# Substitutions in a minibinder against a DUF3168 domain-containing protein

The binder covers a surface of the target, a DUF3168 domain-containing protein, where a short helix meets neighbouring strands and the two ends of the chain. Aliphatic side chains lie there among several arginines and lysines. All structures and outcomes below are computed, and none has been confirmed by experiment.

Target sequence: MFPYAPKVVRDYLAAQTGIRVSGDVPTNRPNPLITVSSVPIGPELEGVKQRILSKRRLIIQCWNTSEVTAGELAEQVRDLLLQAPYEHIGIRRVNIVGEPAKWNEPVTGSPRFQLTVDVLLRAT

Starting binder, 66 residues: HHMSEAEITDRLFSDFDAHLASQGRVATEADDDRFLDALAAEVPRYEDLADFILSGRFADFLRRYQ

Initially, binder residues L12 and F13 (helix 1), L36 (helix 2), and Y46 and L49 (helix 3) pack against a patch formed by target V48, I52 and L53. Around it, the binder's acidic side chains pair with target K49, R51, K55, R92, R93 and R122. Each step makes substitutions in the baseline, meaning the best design so far, and is compared with it.

Step 1. The E29Y/L39M/Y46M variant is predicted to lose much of its affinity for the target. In the baseline, binder E29 on helix 2 forms a salt bridge with target K55, hydrogen-bonds to N95 and rests against R93. Binder Y46 packs against target V48 and R51, while L39 only grazes I52. Losing a charge and an aromatic ring could both matter, but the variant cannot be placed reliably on the target and the three effects cannot be separated.

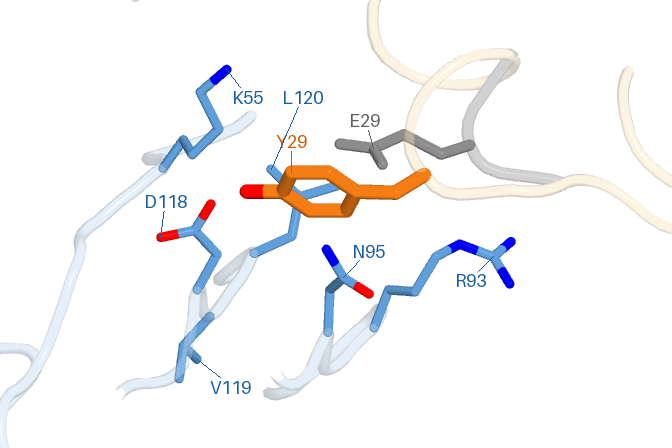
E29Y near target K55, R93, N95 and L120, with the old side chain gray, the new one orange and target residues blue. These views use one predicted model apiece and draw its polar contacts as dashes; the discussion ignores those that don't recur across predictions.

Step 2. Per the model, F13L/T28V/Y46F probably impairs recognition of the target severely. Binder L13 still meets target I52, L53 and R92 and adds R122, loop residue V28 keeps the backbone hydrogen bond to R93, and F46 trades V48 for I52. Elsewhere, binder E5, T9 and A40 lose contacts with target M1, R122 and K49, respectively. Leucine may fill its site less well than a ring, although no substitution is isolated.

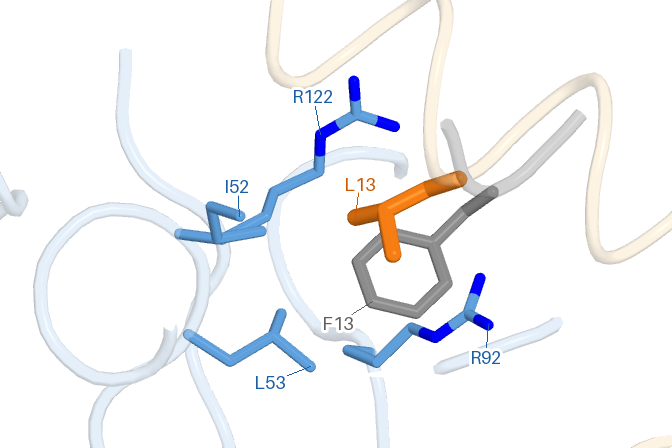
F13L with target I52, L53, R92 and R122.

Step 3. In silico, the F13W/D17A/T28A variant's affinity improves greatly, and it becomes the baseline. On helix 1, W13 keeps the contacts with target I52, L53 and R92 and extends to R122, plausibly because its broad ring can cover both aliphatic residues and arginine stems. Binder A17 gives up the salt bridge to target R92. The following loop changes partners: A28 packs against target P85 and Y86 instead of bonding to R93, and binder E29 also turns to Y86. The gain belongs to the three substitutions together.

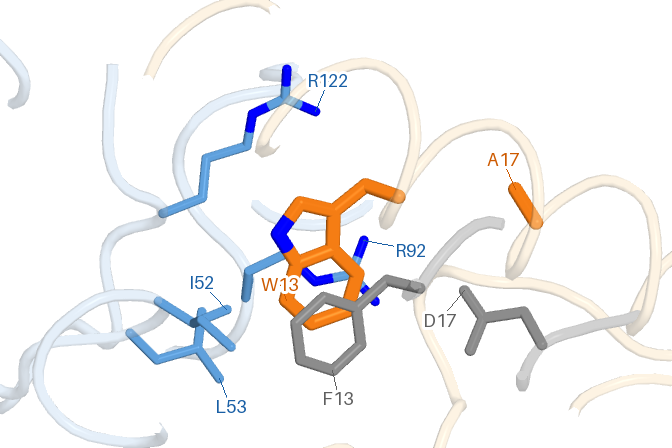
F13W and D17A with target I52, L53, R92 and R122.

Step 4. Following F16E/E29Y/P44I, the binder is expected to bind far less tightly. Binder E29 hydrogen-bonds to and packs against target Y86 in the baseline, whereas F16 and P44 only brush target R92 and V48. The variant has no reliable bound position. Putting a charge in place of F16 or removing the loop proline could disturb the binder's own fold, so tyrosine at 29 need not be the cause.

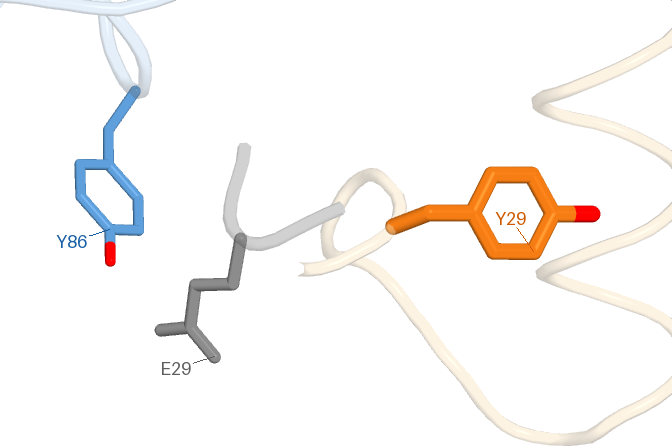
E29Y with target Y86, the variant laid onto the earlier design's pose.

Step 5. The E47D variant shows much poorer predicted binding. Binder E47, on helix 3, makes only marginal contact with target R51, and the shorter aspartate makes no consistent contact. So small a change in contacts does not explain the size of the loss.

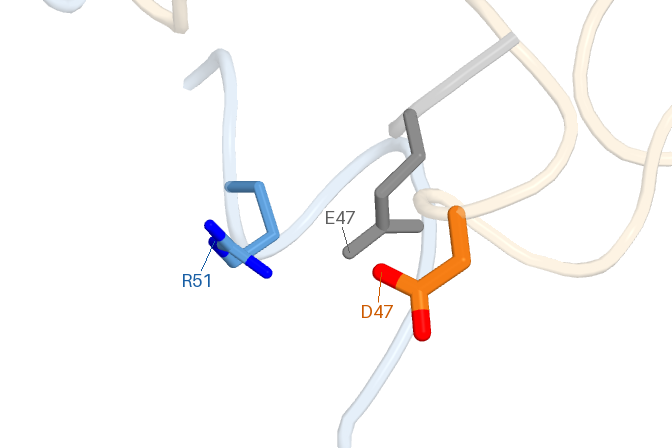
E47D with target R51.

Step 6. The L36N variant is predicted to lose a great deal of affinity. Like the leucine, N36 on helix 2 lies against target K49, I52 and L53, and it adds a hydrogen bond to the K49 backbone. Helix 1, however, loses contacts with target M1 and R122. The new bond apparently does not compensate for placing a polar amide on a hydrophobic patch.

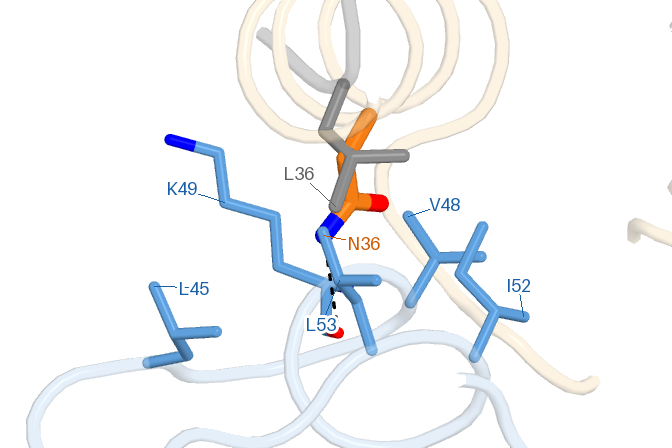
L36N with target L45, V48, K49, I52 and L53.

Step 7. Per the model, E29D/A30L/L36I probably weakens recognition sharply. Binder D29 no longer holds target Y86, and L30 only skims R92 and R122. I36 keeps the leucine's three partners, but binder E5 and T9 lose contacts with the target's termini. Both the shorter acid and isoleucine's branching close to the backbone may contribute.

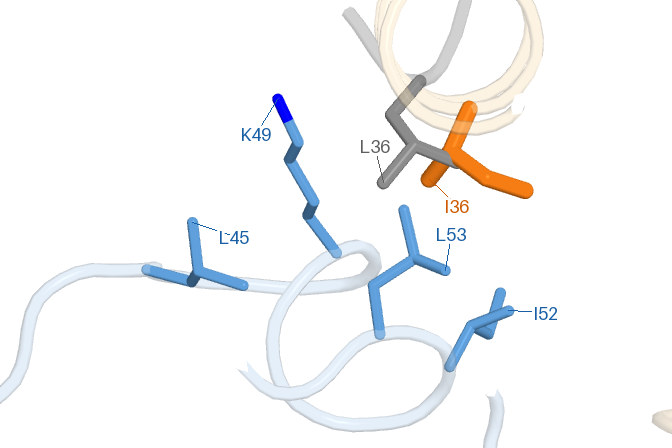
L36I with target L45, K49, I52 and L53.

Step 8. In silico, the D32S variant's affinity falls far below the baseline. Binder D32, on helix 2, forms a salt bridge with target R92 and packs against L53. With serine, no dependable complex is obtained. This single substitution suggests that the carboxylate helps anchor helix 2, a role that a short, neutral hydroxyl cannot fill.

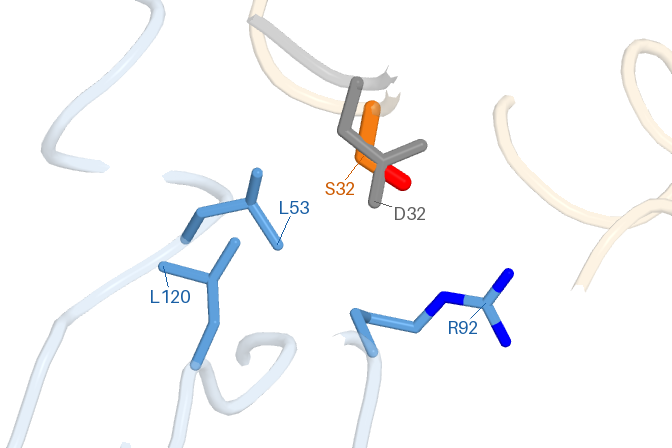
D32S with target L53, R92 and L120.

Step 9. Following D33M, the binder is expected to bind more tightly, and the substitution joins the baseline. Position 33 on helix 2 exchanges a salt bridge with target R93 for light contacts with L45, L53 and L120. The binder's loop leaves target P85 and Y86, and A27 regains its backbone hydrogen bond to R93. On helix 1, A6 packs against target T124 and T9 bonds to the A123 backbone. Methionine may suit these nonpolar neighbours better than aspartate, though the benefit could equally come from the wider rearrangement.

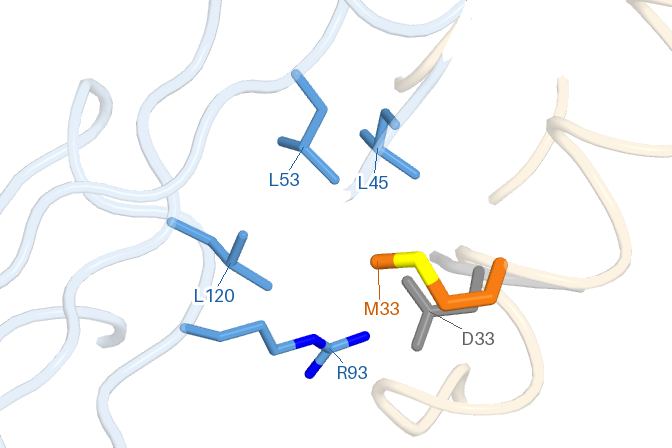
D33M with target L45, L53, R93 and L120.

Step 10. The V43A variant shows essentially unchanged predicted binding and is not carried forward. Both side chains, in the loop before helix 3, make only glancing contact with target V48. Valine's extra methyl groups therefore seem to add little here.

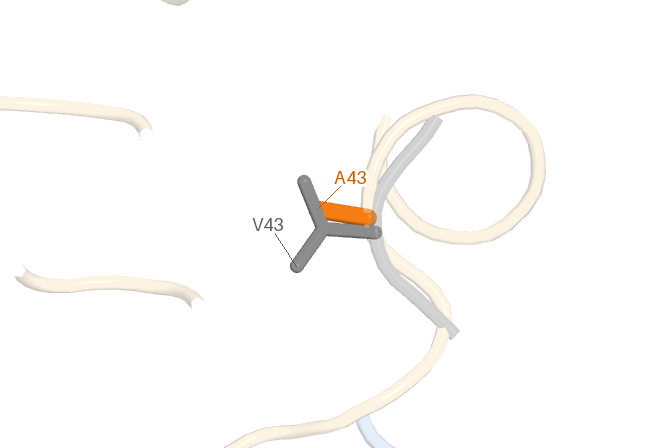
V43A, with no target residue close enough to be drawn.

Step 11. The W13F variant is predicted to lose affinity. Phenylalanine retains target I52, L53 and R92 but no longer reaches R122, and binder T9 stops packing against target A123. This reversion isolates one substitution from step 3 and indicates that tryptophan itself helps, probably by spanning from the hydrophobic patch to R122. Contact with R122 may not suffice on its own, since L13 also makes it in step 2.

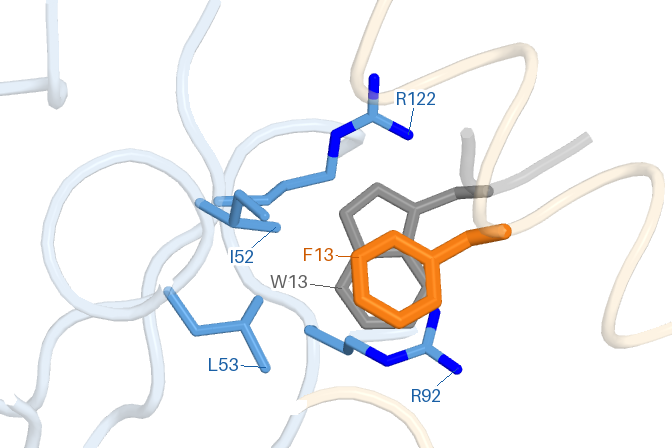
W13F with target I52, L53, R92 and R122.

Step 12. Per the model, E29F probably impairs recognition markedly. In the current baseline, binder E29 packs against target R93 and L120 and hydrogen-bonds to N95. Phenylalanine preserves the packing but cannot make that bond, and binder A28 loses its backbone bond to target R93. The position appears to need a long side chain with a suitable polar tip, consistent with the losses in variants carrying tyrosine or aspartate there.

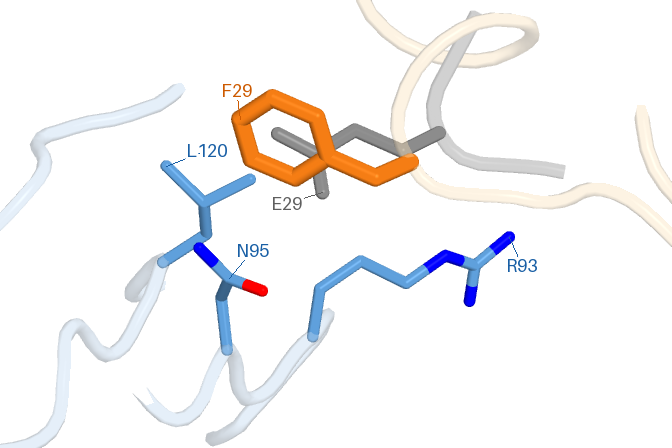
E29F with target R93, N95 and L120.

Step 13. In silico, the D32N/L36V/D37S variant's affinity declines steeply. In the baseline, binder D32 pairs with target R92 and R93, D37 pairs with K49, and L36 covers K49, I52 and L53. The variant removes two charges from helix 2 and shrinks the hydrophobic residue between them. It finds no convincing position on the target, and each substitution's share is unknown.

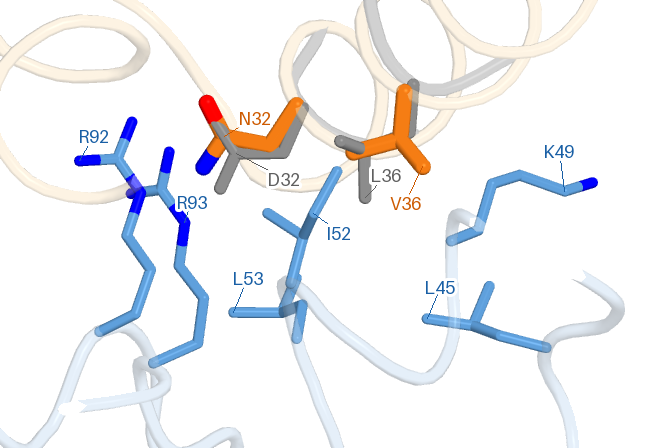
L36V and D32N with target K49, I52, L53, R92 and R93, the variant laid onto the earlier design's pose.

Step 14. Following E5D/Y46E/L49H, the binder is expected to bind much less tightly. In the baseline, binder E5 bonds to the target M1 backbone and forms a salt bridge with R51. Binder Y46 and L49 both cover target V48, also touching R51 and I52, respectively. The variant's placement is uncertain, but shortening the acid while making helix 3's contact face polar plausibly undermines this side of the interface.

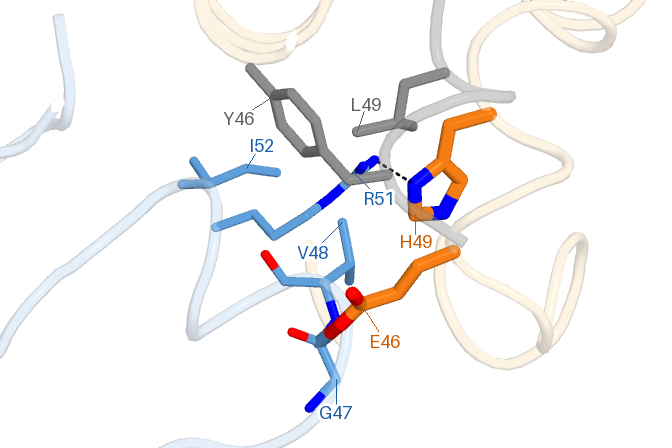
Y46E and L49H with target G47, V48, R51 and I52.

Step 15. The P44F variant shows far weaker predicted binding. Proline and phenylalanine alike make minimal contact with target V48, so the contacts do not account for the result. The proline may instead shape the binder's loop leading into helix 3.

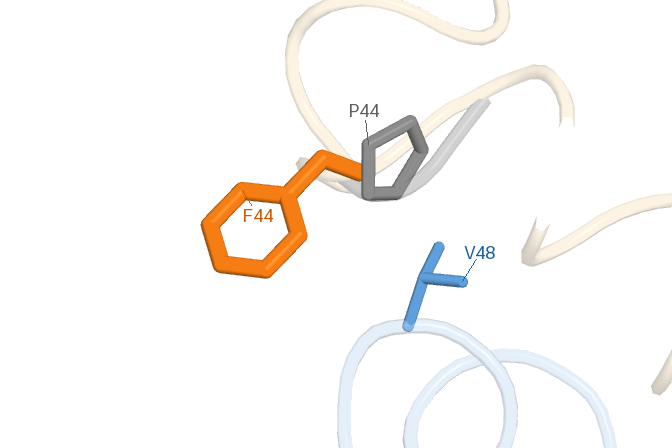
P44F with target V48.

Step 16. The L36V variant is predicted to lose affinity by a wide margin. Valine still touches target K49, I52 and L53, while binder T9 loses its hydrogen bond to the target A123 backbone. Because valine is nonpolar, hydrophobicity alone is evidently insufficient. Together with the asparagine and isoleucine variants, this suggests that leucine's length and shape matter.

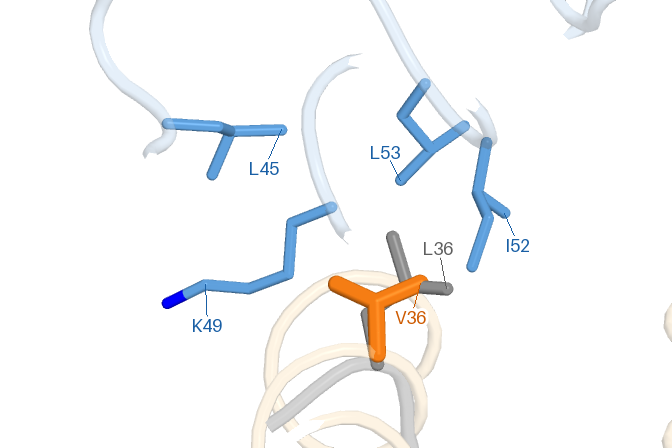
L36V with target L45, K49, I52 and L53.

Step 17. Per the model, W13Y/A27K/L36E probably impairs recognition heavily. Binder Y13 keeps only target R122, and E36 gains a salt bridge with R92 but leaves I52. In the loop, K27 bonds to the backbones of target P85 and I91, replacing A27's backbone bond to R93. The new polar contacts seem a poor exchange for both positions' packing on I52, though no single substitution can be blamed.

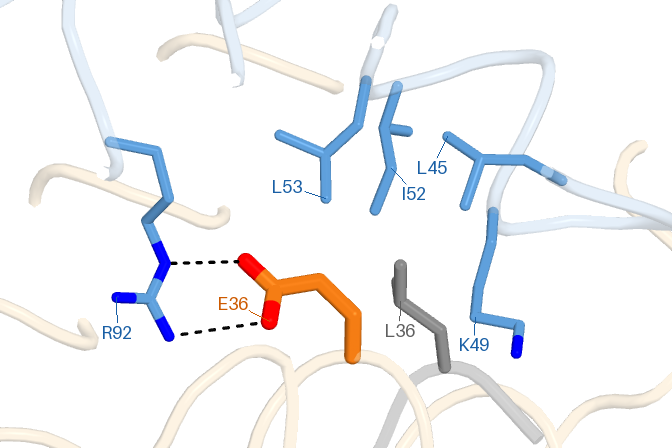
L36E with target L45, K49, I52, L53 and R92.

Step 18. In silico, the D32W variant's affinity drops far below the baseline. A bulky, neutral ring cannot reproduce binder D32's salt bridges with target R92 and R93, and no reliable complex emerges. Since small serine also fares badly, the missing charge is a likelier common cause than size.

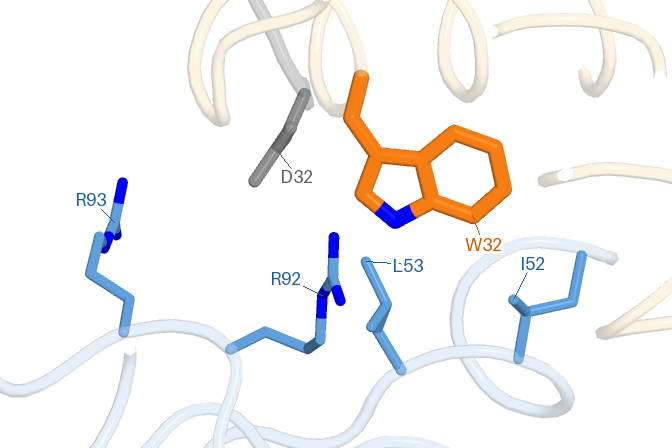
D32W with target I52, L53, R92 and R93.

The best design is the baseline from step 9, which carries F13W/D17A/T28A/D33M. Its interface is modelled with confidence, and it is predicted to bind far better than the starting binder.

Final binder: HHMSEAEITDRLWSDFAAHLASQGRVAAEADDMRFLDALAAEVPRYEDLADFILSGRFADFLRRYQ

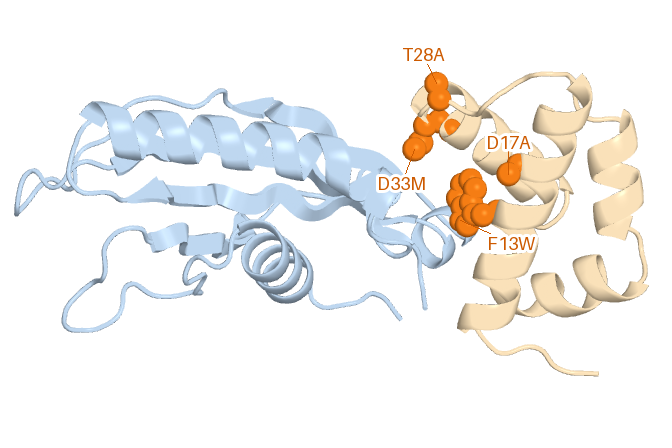
The whole final complex, with the target pale blue, the binder pale orange and side chains that differ from the start as orange spheres.

For this target, the predictions favor a closely fitted hydrophobic centre bordered by well-placed acids. The centre calls for tryptophan at binder position 13, reaching from target I52 and L53 to R92 and R122, and leucine at 36, over target K49, I52 and L53. Methionine is preferred to aspartate at 33. At the border, the predictions favor aspartate at 32, facing target R92 and R93, and glutamate at 29, bonding to target N95. Binder Y46 and L49 cover target V48, and E5, D10 and D37 pair with target R51, R122 and K49, but none of these five is tested alone.

The changes to avoid are neutral residues at binder position 32, aromatic rings at 29, and polar or beta-branched residues at 36, even where they add a hydrogen bond or salt bridge. Binder P44 and E47 are also best retained despite their slight contact with the target, whereas position 43 tolerates alanine in the model.